# Side-chain edits in a minibinder against a bacterial four-helix bundle protein

The target was a bacterial four-helix bundle protein: MATIKEFEDLEMWQDTRLFCNKIYIHVKDIKDYSFKDQIQRASVSIMNNIAEGFERSSDADFCKFLVIAKSSAGEVRSMLYLAGDFSYITIEKRDELIQDCKKIAIKIKKLITYLQSNIKTIKH

The starting design was a 71-residue minibinder: MTEREARLREIRYKFLNTLTAFANSDDPSLERLERLYKKYRAAGDVEGQERVAKQYVKLGAEIMEAERRAQ

Predicted structure:
Amino acid sequence: MATIKEFEDLEMWQDTRLFCNKIYIHVKDIKDYSFKDQIQRASVSIMNNIAEGFERSSDADFCKFLVIAKSSAGEVRSMLYLAGDFSYITIEKRDELIQDCKKIAIKIKKLITYLQSNIKTIKH
Amino acid sequence: MTEREARLREIRYKFLNTLTAFANSDDPSLERLERLYKKYRAAGDVEGQERVAKQYVKLGAEIMEAERRAQ
């Protein structure tokens, strides 16, 4: 009988994994190694914080990790503007990745909002 | 973990997957079921939560199927 699902079953996590792959593909030839390293680490941070939050035993802890994940999505989105400014990627690709990043952030925000409605100290 | 707790956890995961899958949607039927689920959860109404979550997941699957056929 099927029981508790794993974080791999979360579509939101799967979306971030795909996004990380897109980031790695589009920055692989950039010679600005500190920029490449930073945007890659920030993108992985989105994915990993969702997974880490899922492994926590409480909604409050899950929410804490989701806030970090959303913050990392903002970091990646901010850096994508520089990637376009420096011509590391085309403006068309930059805009596609920014939209992907925004969609992920909206999903994270939706889950945070849901979890926050359940984090009341009255019952704990 | 009790059987009741395990059942609620599974329902919660199915609900969360649908919730995030349609985070960019403004479908009013999805939004109504989201509000209703929140209401039942706040009231501790396990049967209401399960009923609404099943309706929500089913509606999400129907929307996905309709979108797939339109491609």

The site on the target combined a hydrophobic patch, including L10, F54, L111 and Y114, with a charged border that included D9, E11, D59, K107 and K110. The binder laid its first helix and the following loop across this surface, while its second helix approached the target around Y114.

Each round introduced one or two edits into the template, meaning the best design up to that point. All structures and binding effects were computed, and would need confirmation by experiment.

## 1. Position 34

Incorporating E to L at position 34 was predicted to leave affinity about the same. In the binder's second helix, E34 had formed a salt bridge with target K110, which leucine only grazed. The bridge from binder R41 to target D59 also disappeared, while binder N24 gained contact with target K103. The E34 bridge therefore seemed dispensable, but the edit was not retained.

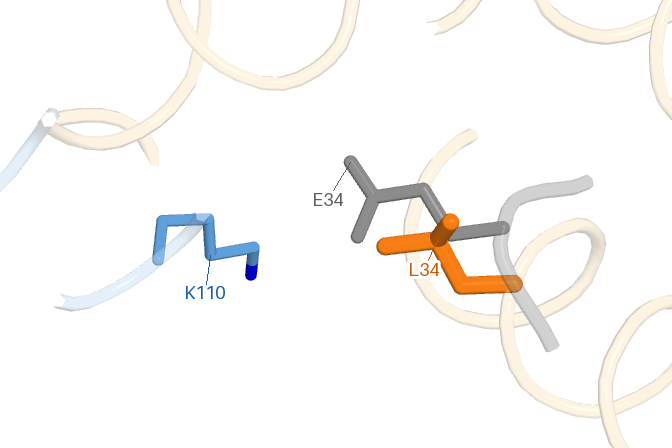
E to L at position 34 beside target K110, with the old side chain gray, the new one orange and the target residue blue. The close-ups each come from a single predicted structure, whose polar contacts are dashed; the text follows the consensus of the predictions, so the two can differ.

## 2. Positions 19 and 21

For L to R at position 19 with A to S at position 21, the prediction was that binding fell sharply. Binder L19 had rested against target K110 and Y114, whereas A21 only brushed target E11 and K107. The variant could not be placed reliably and was dropped. A charge in place of a packed leucine was the likelier cause, although the edits were not separated.

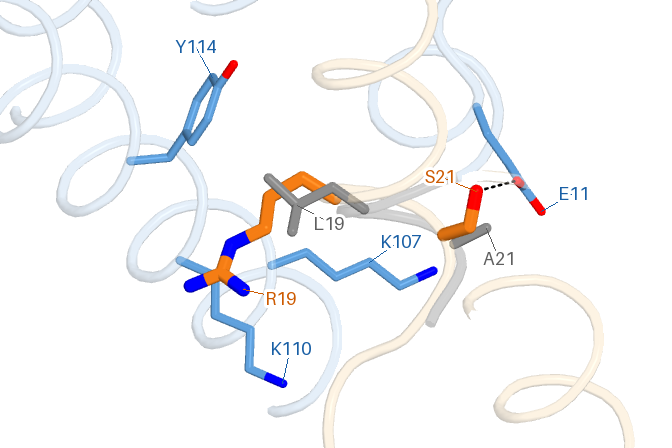
L to R at position 19 and A to S at position 21, with target E11, K107, K110 and Y114.

## 3. Position 12

Engineered into the template, R to V at position 12 greatly loosened predicted binding. Binder R12 had reached from the first helix to form a salt bridge with target D59, and the variant gave no dependable model of the complex. Valine was perhaps too short to offer another contact in exchange. The template stood.

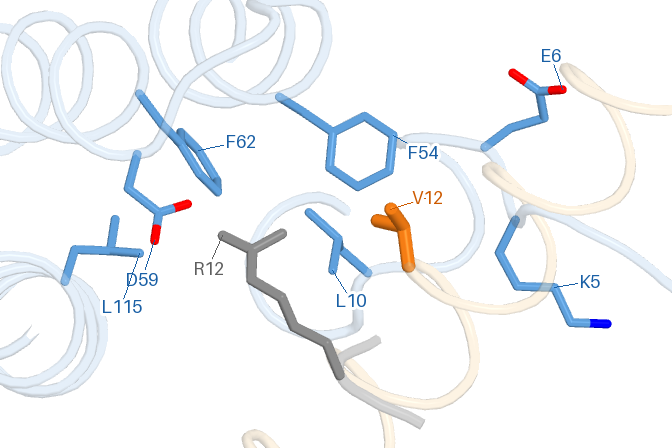
R to V at position 12, laid onto the earlier design's pose, near target L10, F54, D59, F62 and L115.

## 4. Positions 19 and 23

Incorporating L to N at position 19 and A to S at position 23 was predicted to reduce affinity severely. Binder L19 had contacted target K110 and Y114, and A23, in the loop, had nestled among target I106, K107 and K110. No convincing bound arrangement emerged, and neither edit was kept. Both put polar groups into nonpolar contacts, where shedding water may have cost more than it returned.

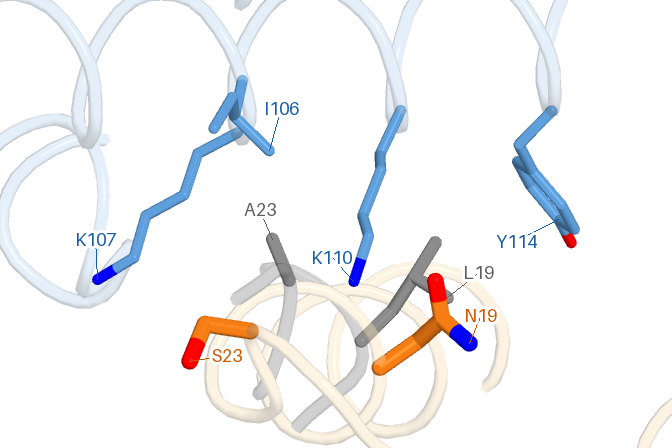
L to N at position 19 and A to S at position 23, with target I106, K107, K110 and Y114.

## 5. Positions 9 and 23

The computed verdict on R to W at position 9 with A to E at position 23 was weaker binding. Binder R9 had made no persistent target contact, so suspicion fell on the loop. Glutamate might have suited target K107 and K110 in charge, yet been too large for the space alanine occupied beside target I106. The variant's placement was too uncertain to check this, and the template remained.

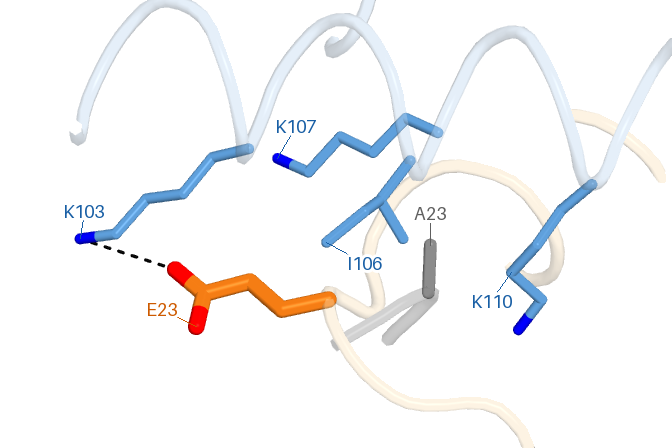
A to E at position 23, with target K103, I106, K107 and K110.

## 6. Position 38

Introduced into the template, K to S at position 38 greatly tightened predicted binding. Binder K38 had leaned on target S117, whereas serine formed hydrogen bonds with target Y114 and N118. Contacts along the first helix also shifted: binder L19 gained target L111, while binder L16 lost target L111 and Y114. A short hydroxyl-bearing side chain probably let the second helix settle better than a long, flexible lysine had. This variant became the template.

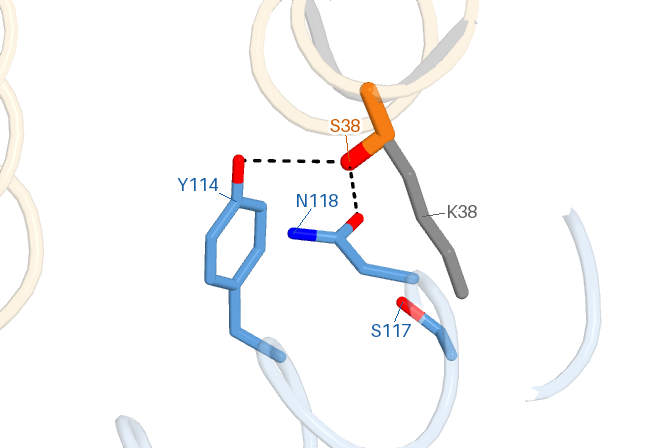
K to S at position 38, with the old binder laid onto the new pose, beside target Y114, S117 and N118.

## 7. Positions 17 and 23

Incorporating N to K at position 17 and A to L at position 23 lowered the computed affinity. Binder N17 had hydrogen-bonded to the backbone of target D9 and E11, but lysine merely lay against D9. Binder L23 exchanged target I106 for L111 and gained a backbone hydrogen bond to target K110, while binder L19 lost target K110 and L111. The losses at positions 17 and 19 may have outweighed the gains, and the pair was discarded.

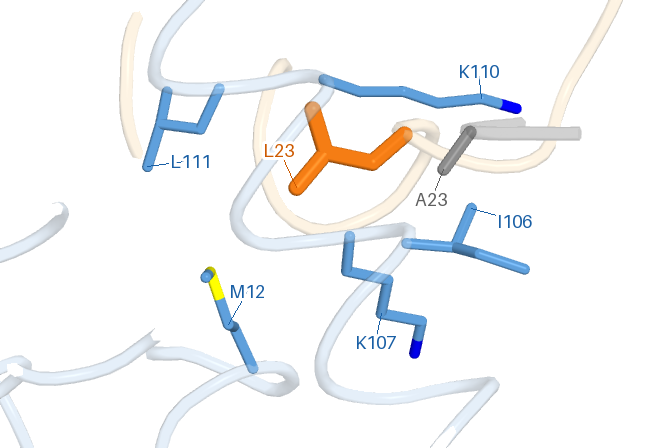
A to L at position 23, with target M12, I106, K107, K110 and L111.

## 8. Position 15

For F to D at position 15, the prediction was a steep fall in binding. Binder F15 had packed against target Y114, and with aspartate no reliable complex was obtained. A small, charged side chain was presumably a poor partner for the tyrosine ring, and aspartate also tends to destabilize helices. Phenylalanine stayed.

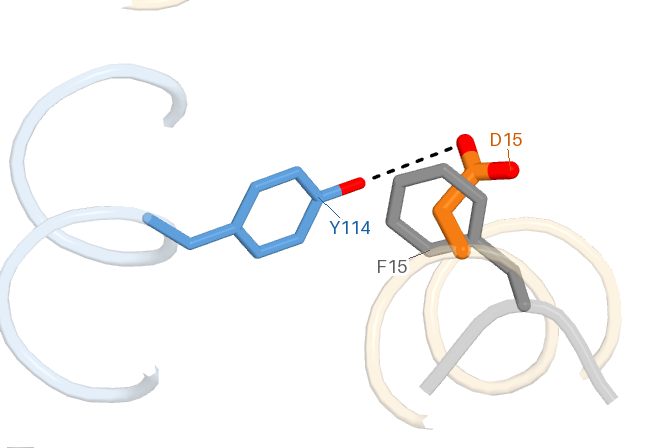
F to D at position 15, beside target Y114.

## 9. Position 17

Built into the template, N to Y at position 17 loosened modelled binding by a wide margin. The compact amide of binder N17 had bonded to the target backbone at D9 and E11, a geometry that a bulky ring was unlikely to reproduce. The variant had no well-defined position on the target and was set aside.

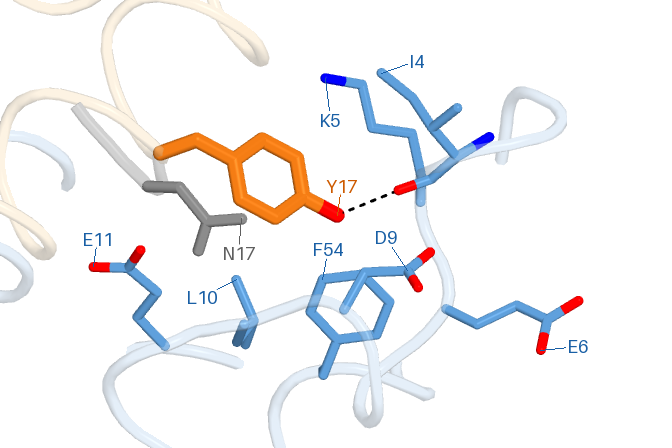
N to Y at position 17, with target residues including D9, L10, E11 and F54.

## 10. Position 13

Incorporating Y to I at position 13 was predicted to boost affinity. In the template, binder Y13 had touched target K5 and D9; isoleucine kept both and added target E6, L10 and F54. The branched aliphatic side chain apparently fitted this hydrophobic corner better than the flat ring. The gain came despite loss of the bridge between binder E34 and target K110, and the edit was carried forward.

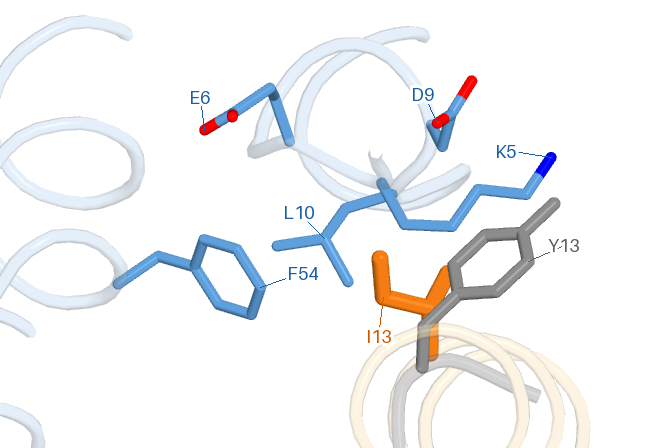
Y to I at position 13, with target K5, E6, D9, L10 and F54.

## 11. Position 24

The computed result for N to R at position 24 was essentially flat binding. In the binder's loop, N24 had scarcely reached target I106, whereas the longer arginine lay against it. This peripheral contact may have only just repaid the cost of ordering a flexible side chain. The template kept asparagine.

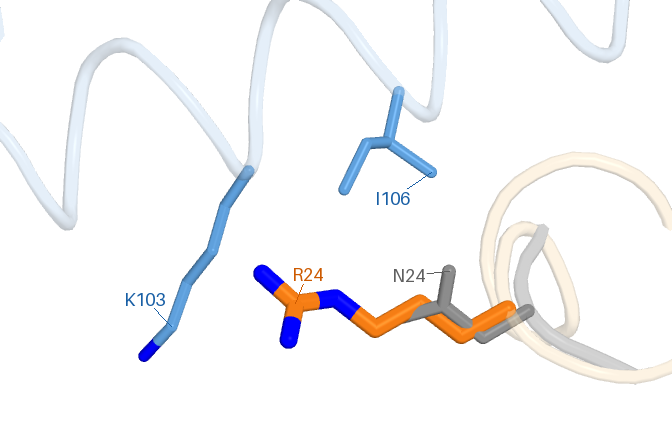
N to R at position 24, with target K103 and I106.

## 12. Positions 15 and 34

Engineered into the template, F to I at position 15 and E to F at position 34 roughly preserved predicted binding. Binder position 15 lost its contact with target Y114, while position 34 extended its packing from target Y114 to L115 and N118. Elsewhere, binder L16 gained packing, L19 lost some, and S38 lost its hydrogen bond to target Y114. Gains and losses may have cancelled, and neither edit was adopted.

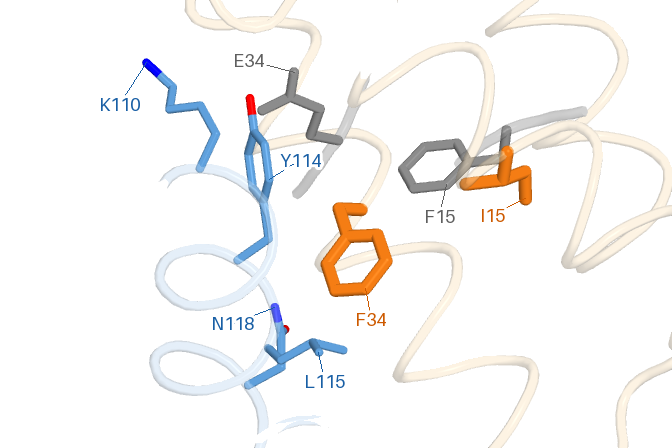
F to I at position 15 and E to F at position 34, with target K110, Y114, L115 and N118.

## 13. Positions 9 and 16

Incorporating R to M at position 9 and L to I at position 16 raised the predicted affinity. Binder position 9 traded a salt bridge with target E6 for packing against target F54. Binder I16 kept the leucine's contacts with target L10 and F54 and added L111. Fuller coverage of the hydrophobic patch was a plausible explanation, though neither edit could be credited alone. Both entered the template.

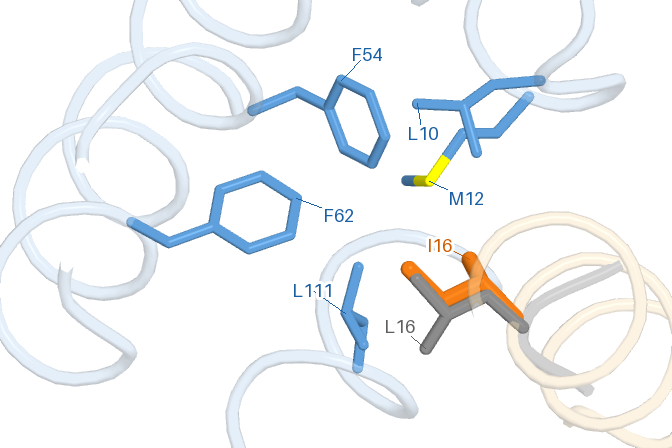
L to I at position 16, with target L10, M12, F54, F62 and L111.

## 14. Positions 15 and 23

For F to D at position 15 with A to E at position 23, the prediction was much weaker binding. Acidic groups replaced the binder's nonpolar contacts with target Y114 and with target I106, K107 and K110, and no trustworthy complex resulted. The aspartate alone had been very damaging in round 8 and might have sufficed here. The pair was rejected.

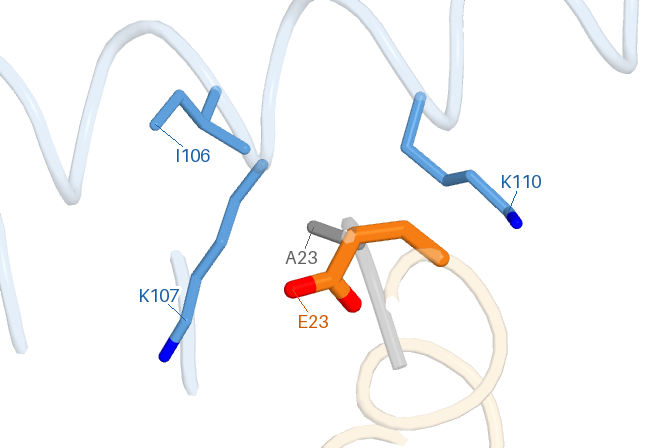
A to E at position 23, laid onto the earlier design's pose, with target I106, K107 and K110.

## 15. Positions 20 and 24

Placed in the template, T to E at position 20 and N to I at position 24 loosened predicted binding. Binder T20 had simply rested on target K107. Glutamate added a salt bridge to it, packing against target E11 and M12, and a hydrogen bond to the M12 backbone, but also came close to target D15. Binder I24 made firmer contact with target I106. Repulsion between the acidic groups may have outweighed these additions, and neither edit was retained.

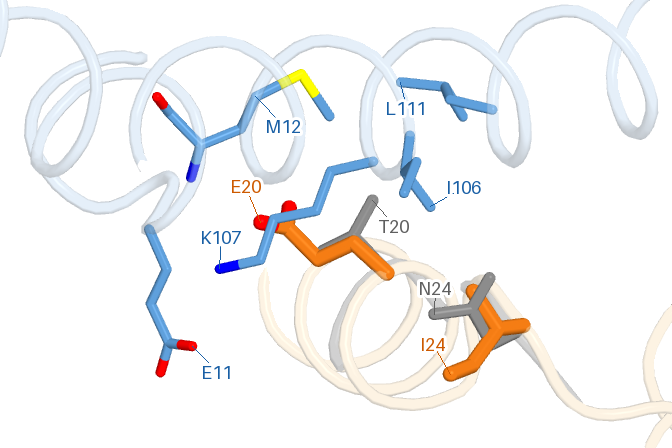
T to E at position 20 and N to I at position 24, with target E11, M12, I106, K107 and L111.

## 16. Positions 17 and 34

Incorporating N to R at position 17 and E to Y at position 34 was predicted to reduce affinity greatly. The variant could not be positioned with confidence and was dropped. Binder position 34, beside target Y114, had accepted an aromatic ring in round 12, so the likelier cause was loss of the hydrogen bonds from binder N17 to the backbone of target D9 and E11.

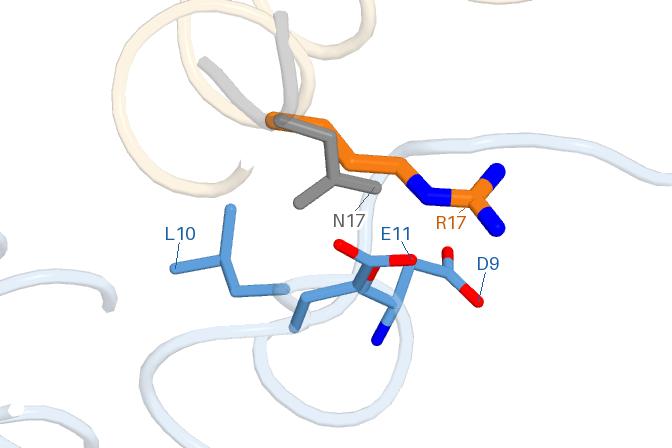
N to R at position 17, with target D9, L10 and E11.

## 17. Positions 12 and 22

The computed verdict on R to W at position 12 with F to T at position 22 was stronger binding. Binder W12 gave up the salt bridge with target D59 and packed against target F54, Y114 and L115. Binder T22 made no lasting target contact, and backbone hydrogen bonds from binder positions 22 and 25 to target K110 were lost. Tryptophan probably supplied the reach that valine had lacked, although its effect was not isolated. Both edits were kept.

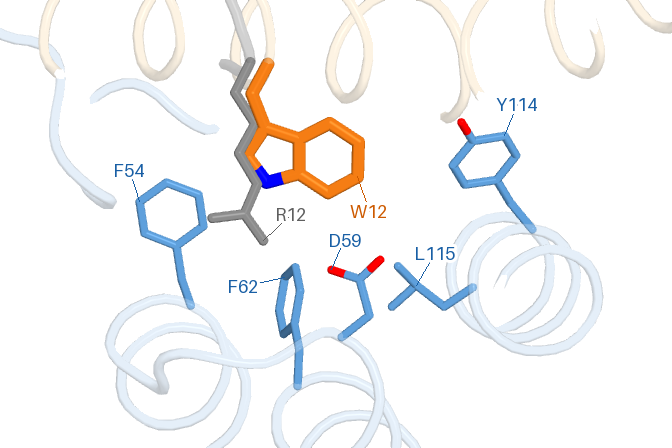
R to W at position 12, with target F54, D59, F62, Y114 and L115.

## The best design and the preferences of the target

The best design overall came from round 17: MTEREARLMEIWIKFINTLTATANSDDPSLERLERLYSKYRAAGDVEGQERVAKQYVKLGAEIMEAERRAQ

It carried M9, W12, I13, I16, T22 and S38, had a confidently modelled interface, and was predicted to bind far better than the starting design.

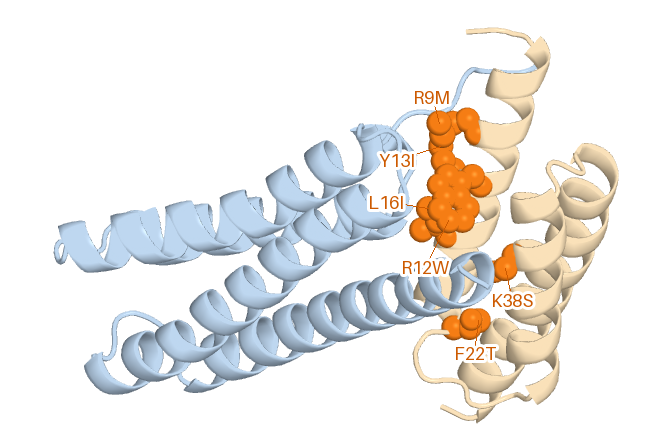
The whole final complex, with the target pale blue, the binder pale orange and side chains that differ from the start as orange spheres.

The predictions favored a broad nonpolar face on the binder's first helix. Binder M9, W12, I13 and I16 together covered target L10, F54, L111, Y114 and L115, although only I13 was tested alone. Position 12 appeared to need a large side chain, position 15 a hydrophobic one beside target Y114, and position 19 a nonpolar one such as leucine against target K110, L111 and Y114.

The favored polar contacts came mainly from short side chains: binder N17 bonding to the backbone of target D9 and E11, and binder S38 bonding to target Y114 and N118. Binder R41 retained a salt bridge with target D59, but those from binder positions 9, 12 and 34 were lost as predicted binding improved.

On the binder, the predictions argued against valine at position 12, aspartate at 15 and larger replacements for N17. On the less direct evidence of paired edits, they also disfavored polar or charged residues at 19, glutamate at 20 near the acidic target D15, and anything larger or more polar than alanine at 23.